# Redesigning a minibinder against RutB

The target is the peroxyureidoacrylate/ureidoacrylate amidohydrolase RutB from Atribacteria.

Target sequence: MNALIIIDLLNDFMRPQGALYIGDHVQPLIQFCQELINQKRKENYTIIYSCDTHWENDEEFLLFPPHAIRGSWGQKIIEEVKPQEGEFIIPKRRFSAFFGTELDLLLREKKVEKVEIVGVLTNICVLYTAAWAQMLHYQVAAYRQGLTSNDLQAHEFALKEMKNTLGIEIL

Starting minibinder: SEDEEALLAVIRRNLEWRFKYLRRIRRSRGEPEPGAPTDEDVRRFRAETGAGFVNIAIFARFLVAQGFDDPEEAYRALRAARRQ

The two are predicted to dock like this:
Amino acid sequence: MNALIIIDLLNDFMRPQGALYIGDHVQPLIQFCQELINQKRKENYTIIYSCDTHWENDEEFLLFPPHAIRGSWGQKIIEEVKPQEGEFIIPKRRFSAFFGTELDLLLREKKVEKVEIVGVLTNICVLYTAAWAQMLHYQVAAYRQGLTSNDLQAHEFALKEMKNTLGIEIL
Amino acid sequence: SEDEEALLAVIRRNLEWRFKYLRRIRRSRGEPEPGAPTDEDVRRFRAETGAGFVNIAIFARFLVAQGFDDPEEAYRALRAARRQ
Repeated sequence: MNALIIIDLLNDFMRPQGALYIGDHVQPLIQFCQELINQKRKENYTIIYSCDTHWENDEEFLLFPPHAIRGSWGQKIIEEVKPQEGEFIIPKRRFSAFFGTELDLLLREKKVEKVEIVGVLTNICVLYTAAWAQMLHYQVAAYRQGLTSNDLQAHEFALKEMKNTLGIEIL
Repeated sequence: SEDEEALLAVIRRNLEWRFKYLRRIRRSRGEPEPGAPTDEDVRRFRAETGAGFVNIAIFARFLVAQGFDDPEEAYRALRAARRQ
């Protein structure tokens, strides 16, 4: 079984009014993800949305400005990639989609052997999720056109780390 | 451009949030407290750091340019001020 993990395609990152807006270079990524998600639905992939979800006083805000507050517009998934019935939404409070979440349990229950990753930011939530998945011994791939960051140099470094250190297939 | 204005608005909102803690630090040291971040603060942050978000470590390095002695001291002071 294969899964597609869609990381943090949320209003706070993707929209100009968002608390941590990345910039308009997200537009090609959004289009790519719309097409990819539809393709993977036809291929019977397990579709999983990993979503930053914070309380107002989350300790992560020691590091980052407030964002993705539970129940806010900013925490909602963008309309272009809206989940369908039977697809999974897994909230996370930290960078890795695995840390303190039900993601691994779900993947094991679905007998997932390969995970494919898209989303933001390449050098943060994506990198740490990919590293976690590799250490849990999933086969891991990521779609370069489905990844971006607000820091393009960190984005390129993270792609190199995923490919060269983690042995992740970059498609 | 409209996109650049949106990116600078993110930095401004983040700086406004961070300046609350900077004022707390300055007050505890008996130093003059800064007002709200200016348009120049926003532009300098963007130009000097290249960053789009005002994460605590990036802000600490920006504060060195504003008169803190070193980034590690600024970082620790910000963390302490945030936890009050």

All structures and effects described here are computed, and none has been measured by experiment.

## D3→P + F53→M + V54→T

Binder D3, in helix 1, hydrogen-bonds to target Y21 and the backbone of D24. In a binder loop, F53 packs against target L20 and N150, while V54 grazes P65.

Predicted affinity falls far below that of the starting design, which remains the parent. The variant has no reliable docked position, so its contacts cannot be read. Proline cannot replace the aspartate's hydrogen bonds, but any of the changes could be responsible.

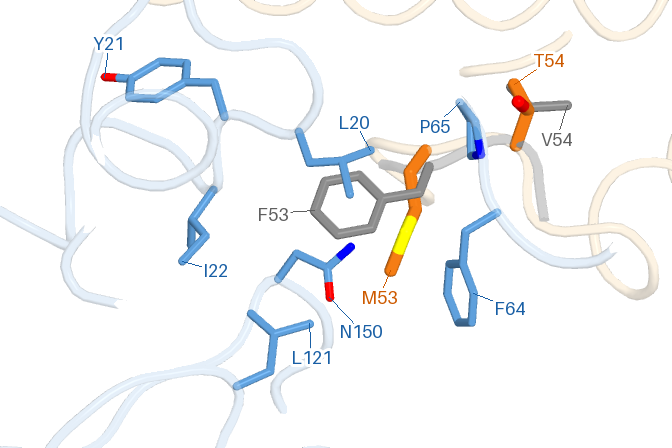
F53→M and V54→T near target L20, F64, P65 and N150, with old side chains gray, new ones orange and target residues blue. Dashes in these pictures mark polar contacts in a single prediction; only those that persist from model to model count as bonds in the text.

## L7→I + G52→T + F53→E

Binder L7 rests on target Y21 from helix 1. In the loop, G52 brushes target N150 and F53 lies against L20 and N150.

These changes weaken predicted binding severely and are dropped. The model finds no convincing pose. A carboxylate beside target L20 may be costly, as may a branched residue in place of a flexible glycine.

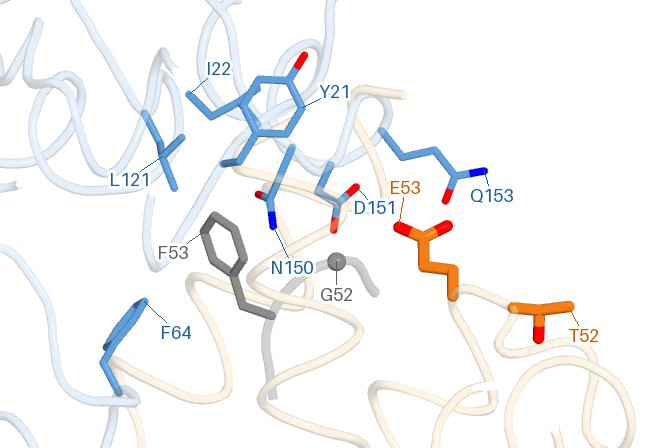
F53→E and G52→T laid onto the parent's pose, near target Y21, F64, L121 and N150.

## R18→W

Binder R18, in helix 1, hydrogen-bonds to the backbone of target L63.

The verdict is improved predicted binding, and this design becomes the parent. W18 gives up the hydrogen bond and packs against target L63, F64 and P65. Binder F53 also picks up target L121, while I56 loses L62. With only one change the credit is clear, and the likely reason is that a broad indole covers this hydrophobic patch better than a charged, flexible arginine.

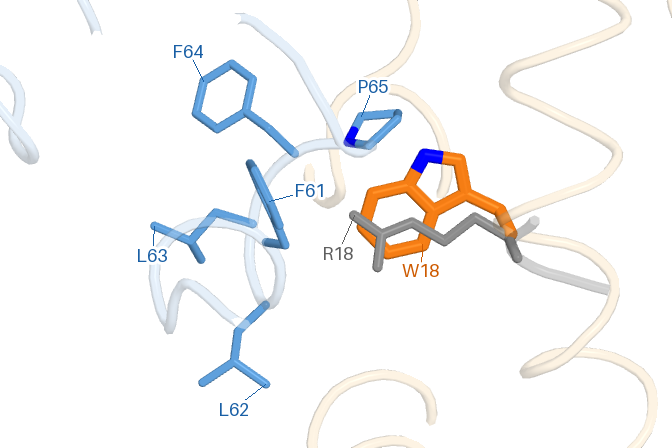
R18→W beside target L63, F64 and P65.

## W18→F + V54→G + Y75→F

Binder W18 lies across target L63, F64 and P65. Loop residue V54 and Y75 of helix 4 make only glancing contact, with target P65 and L63 respectively.

The predicted outcome is a loss of affinity, so the parent stays. F18 reaches only target P65, G54 still skims that proline, and F75 has no lasting contact. Binder F53 also loses target F64. The smaller ring at 18 probably covers too little, though the other changes may contribute.

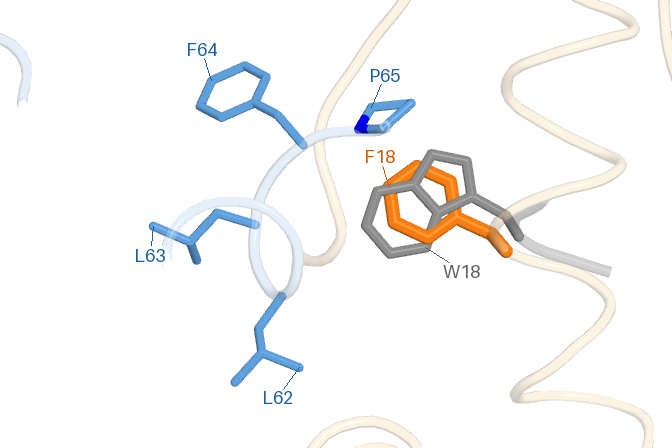
W18→F beside target L62, L63, F64 and P65.

## A6→T + F53→Y

Binder A6, in helix 1, touches target P16 and Y21. F53 sits among target L20, F64, L121 and N150.

Modelled binding trails the parent's by a wide margin, and neither change is kept. Both new residues retain the old contacts, and Y53 even adds a hydrogen bond to target N150, so the contacts do not explain the loss. A hydroxyl in a largely nonpolar pocket, or a branched threonine in the helix, might carry a cost.

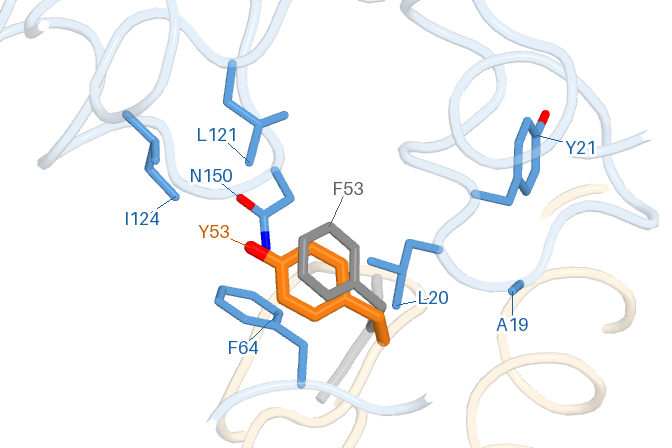
F53→Y among target L20, F64, L121 and N150.

## W17→Y + R82→Q

Binder W17, in helix 1, packs against target F61, P65 and P66. R82, in helix 4, touches target L62 and in this parent hydrogen-bonds to the backbone of F61.

Predicted affinity rises greatly, and both changes go forward. Y17 stays on the target prolines and hydrogen-bonds to the F61 backbone, while Q82 packs on L62 and bonds to its backbone. Tyrosine plausibly suits this spot because it offers both a ring for the prolines and a donor for the main chain, but its share cannot be separated from the glutamine's.

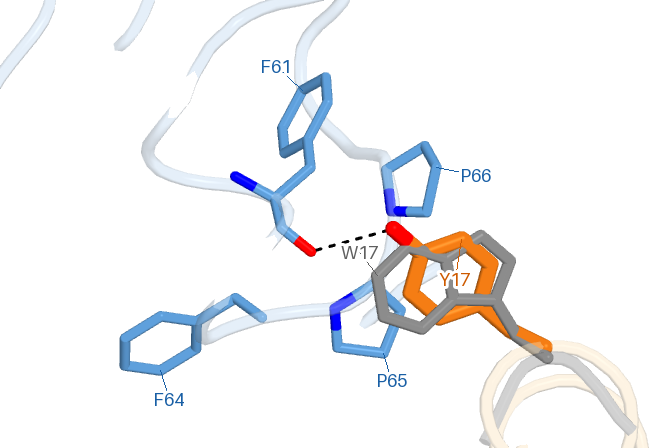
W17→Y beside target F61, P65 and P66.

## V10→K + I56→N

Binder V10, in helix 1, contacts target A19. I56, in helix 3, packs on target L63 and shares a main-chain hydrogen bond with it.

The pair sharply weakens computed binding and is discarded. K10 stretches along target A19, L20 and Y21, N56 keeps the contacts with L63, and binder W18 loses target L62. Both changes put polar groups against nonpolar surface, where shedding water may cost more than the contact repays.

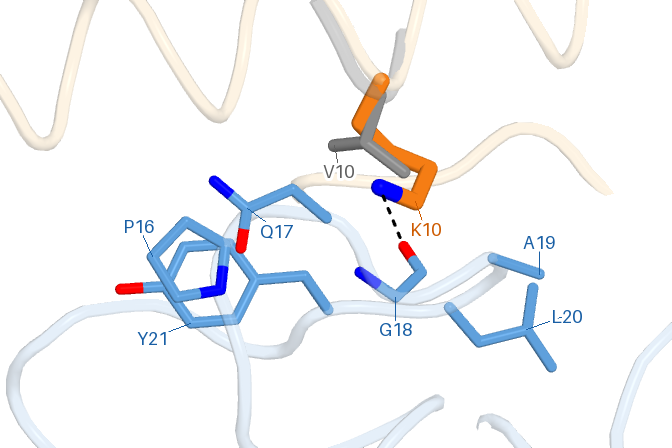
V10→K beside target A19, L20 and Y21.

## D3→K + N14→E + F53→L

Binder D3 hydrogen-bonds to target Y21 and the D24 backbone, close to D24's own negative charge. N14, in helix 1, bonds to the backbone of target A19 and touches P65. F53 occupies the pocket of target L20, F64, L121 and N150.

The computed verdict is greatly reduced binding, and the parent stands. No dependable pose emerges, even though lysine would remove the like-charge pairing. One suspect is E14, which cannot donate a hydrogen bond to a backbone carbonyl as asparagine can.

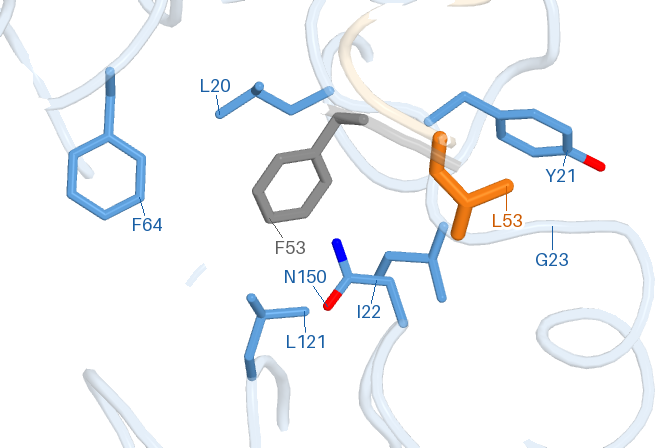
F53→L near target L20, F64, L121 and N150.

## W18→I + F53→I

Binder W18 spans target L62 through P65, and F53 contacts target L20, F64, L121 and N150.

The prediction is a large loss of affinity, so both aromatics stay. I53 still reaches all of the pocket residues, but I18 has no persistent contact with the target. Together with the phenylalanine variant, this suggests that position 18 needs reach and area as well as hydrophobicity, although I53 is not cleared.

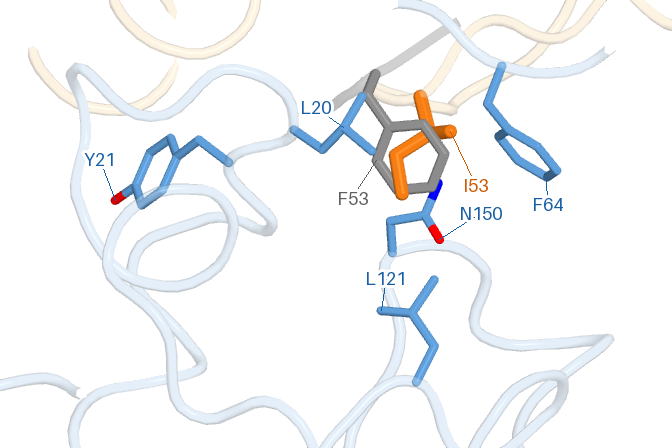
F53→I among target L20, F64, L121 and N150.

## Y17→L + I56→V

Binder Y17 bonds to the backbone of target F61 and packs on P65 and P66. I56 holds target L63 through both side chain and main chain.

Predicted binding falls short of the parent's, and the changes are set aside. V56 preserves the contacts with target L63, whereas L17 keeps only P65, and binder N14 loses its bond to target A19. The missing ring and hydroxyl at 17 are the likelier cause.

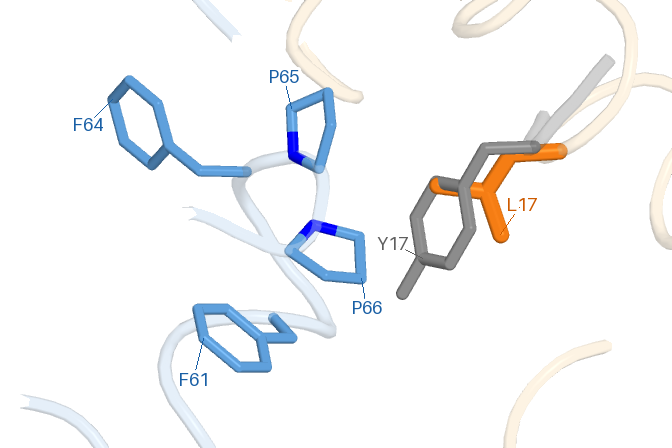
Y17→L beside target F61, P65 and P66.

## N14→I + G50→N + R79→V

Binder N14 bonds to the backbone of target A19 and touches P65. Loop residue G50 skims target N150, and R79 of helix 4 lies at the fringe of target L62 and L63.

Predicted affinity is much diminished, leaving the parent in place. The complex cannot be modelled with confidence. Isoleucine cannot make N14's side-chain hydrogen bond, which fits the suspicion about E14, but neither replacement is tested alone.

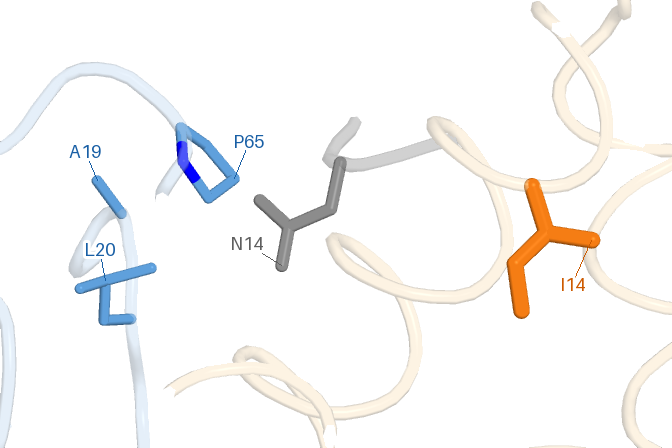
N14→I laid onto the parent's pose, near target A19, L20 and P65.

## D3→W + A6→L + Y75→V

Binder D3 contacts target Y21, G23 and D24, and A6 sits against P16 and Y21. Binder Y75 only brushes target L63.

This combination weakens modelled binding drastically and is not kept. There is no trustworthy pose to interpret. Bulkier residues at the start of helix 1 may crowd the target loop, or shrinking Y75 may unsettle the binder's own packing.

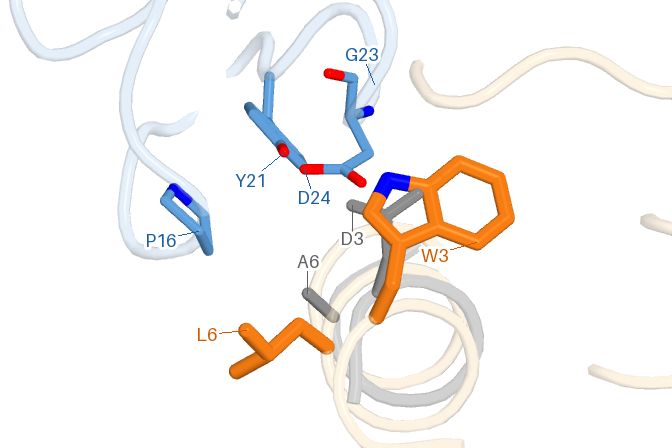
D3→W and A6→L near target P16, Y21, G23 and D24.

## V10→T + K20→P + A36→P

Binder V10 packs on target A19. Binder K20, in helix 1, and A36, in a loop, make no regular contact with the target.

The predicted verdict is improved binding, and all three changes enter the parent. T10 keeps target A19 and adds a hydrogen bond to the P16 backbone, so threonine appears to offer valine's shape with a useful hydroxyl. Neither proline settles against the target, but they could alter the binder's shape or stiffness, so the gain belongs to the set.

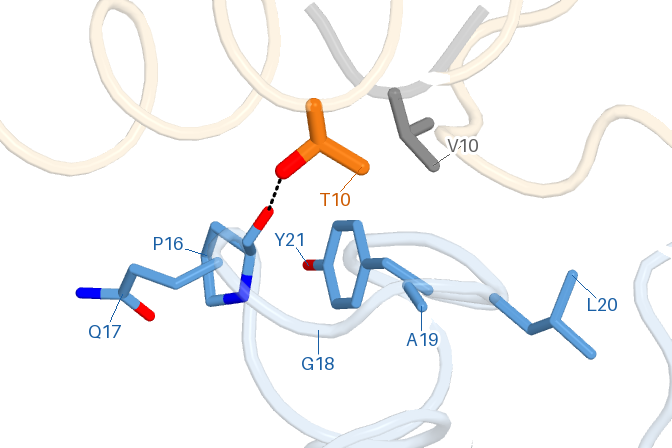
V10→T beside target P16 and A19.

## F53→L

Binder F53 packs among target L20, F64, L121 and N150, and its main chain now hydrogen-bonds to that of target Y21.

The prediction is essentially no change in affinity, and the parent keeps F53. Leucine retains target L20 and the backbone bond but loses the other pocket contacts, which suggests that these are dispensable here. It also points to D3→K or N14→E in the earlier design containing L53, though that had a different parent.

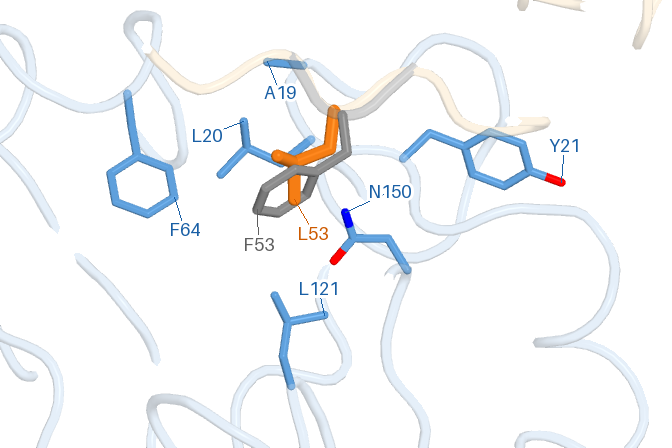
F53→L near target L20, Y21, F64, L121 and N150.

## A6→Y + R79→M

Binder A6 now sits against target P16 and Q17, while R79 lightly touches target L62 and L63.

The variant's computed binding trails the parent's, so it is dropped. Y6 packs on target P16 and Y21 but no longer Q17, and M79 makes no stable contact. A large ring may shift helix 1 on the target loop, though the loss of the arginine could also matter.

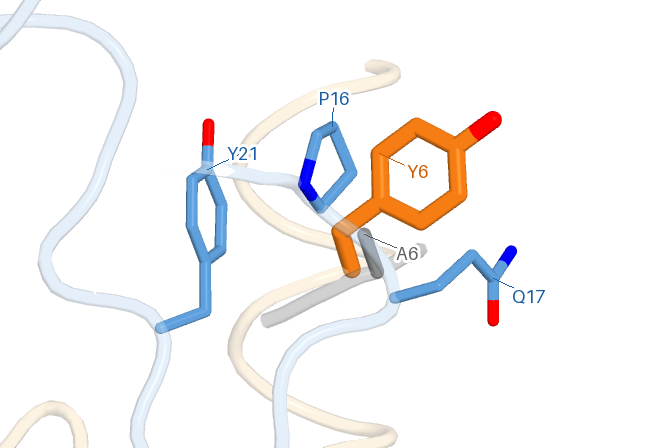
A6→Y near target P16, Q17 and Y21, with the old binder laid onto the new pose.

## D3→S + T10→I + Y17→R

Binder D3 now touches target P16. T10 bonds to the backbone of target P16 and packs on A19, and Y17 engages target F61, P65 and P66.

Predicted affinity drops far below the parent's, and none of the changes is kept. S3 hydrogen-bonds to target Y21 and the D24 backbone, I10 moves onto Y21, and R17 reproduces the tyrosine's contacts. Elsewhere, binder R61 gains a salt bridge to target D151, F53 a backbone bond to N150, and R79 contact with L63. However, binder positions 10 and 14 lose their bonds to the target's P16 and A19 backbone. Those anchors may matter more than the additions, or arginine may be a poor substitute for a ring against prolines.

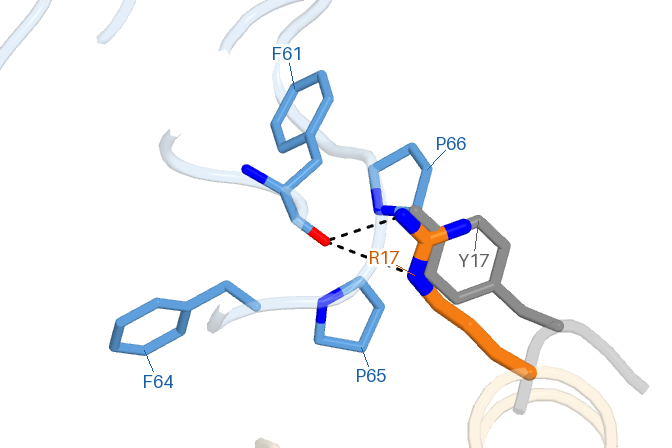
Y17→R beside target F61, P65 and P66.

## The final design and what the target wants

The best design carries V10→T + W17→Y + R18→W + K20→P + A36→P + R82→Q. Its interface is modelled with confidence, and it is predicted to bind far better than the start.

Final sequence: SEDEEALLATIRRNLEYWFPYLRRIRRSRGEPEPGPPTDEDVRRFRAETGAGFVNIAIFARFLVAQGFDDPEEAYRALRAAQRQ

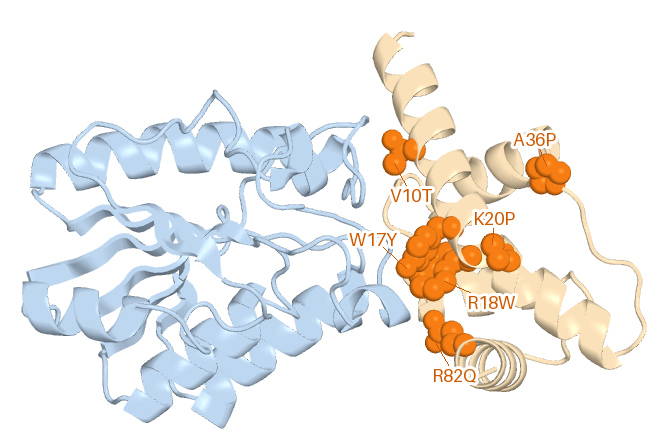
The final complex, with the target pale blue, the binder pale orange and side chains that differ from the start as orange spheres.

The predictions favor a binder that covers the target's hydrophobic F61 to P66 stretch while hydrogen-bonding to exposed backbone. The clearest preference is tryptophan at binder position 18, across target L62 to P65. Beside it, the favored set is Y17 on the prolines and the F61 backbone, Q82 on L62, and a nonpolar I56 on L63.

Along the target's P16 to Y21 loop, the models favor compact hydrogen-bonding residues, binder T10 and N14, with a small A6 and L7 against target Y21. Binder position 53 takes phenylalanine or leucine, packing on target L20 with its backbone paired to Y21.

The predictions argue against smaller side chains at binder 18, bulk at 6, charge at 10, 14 or 17, and polar groups at 53 or 56, although these warnings come from combined changes. They also give no reason to chase extra contacts at the expense of the backbone hydrogen bonds that appear to hold helix 1 in place.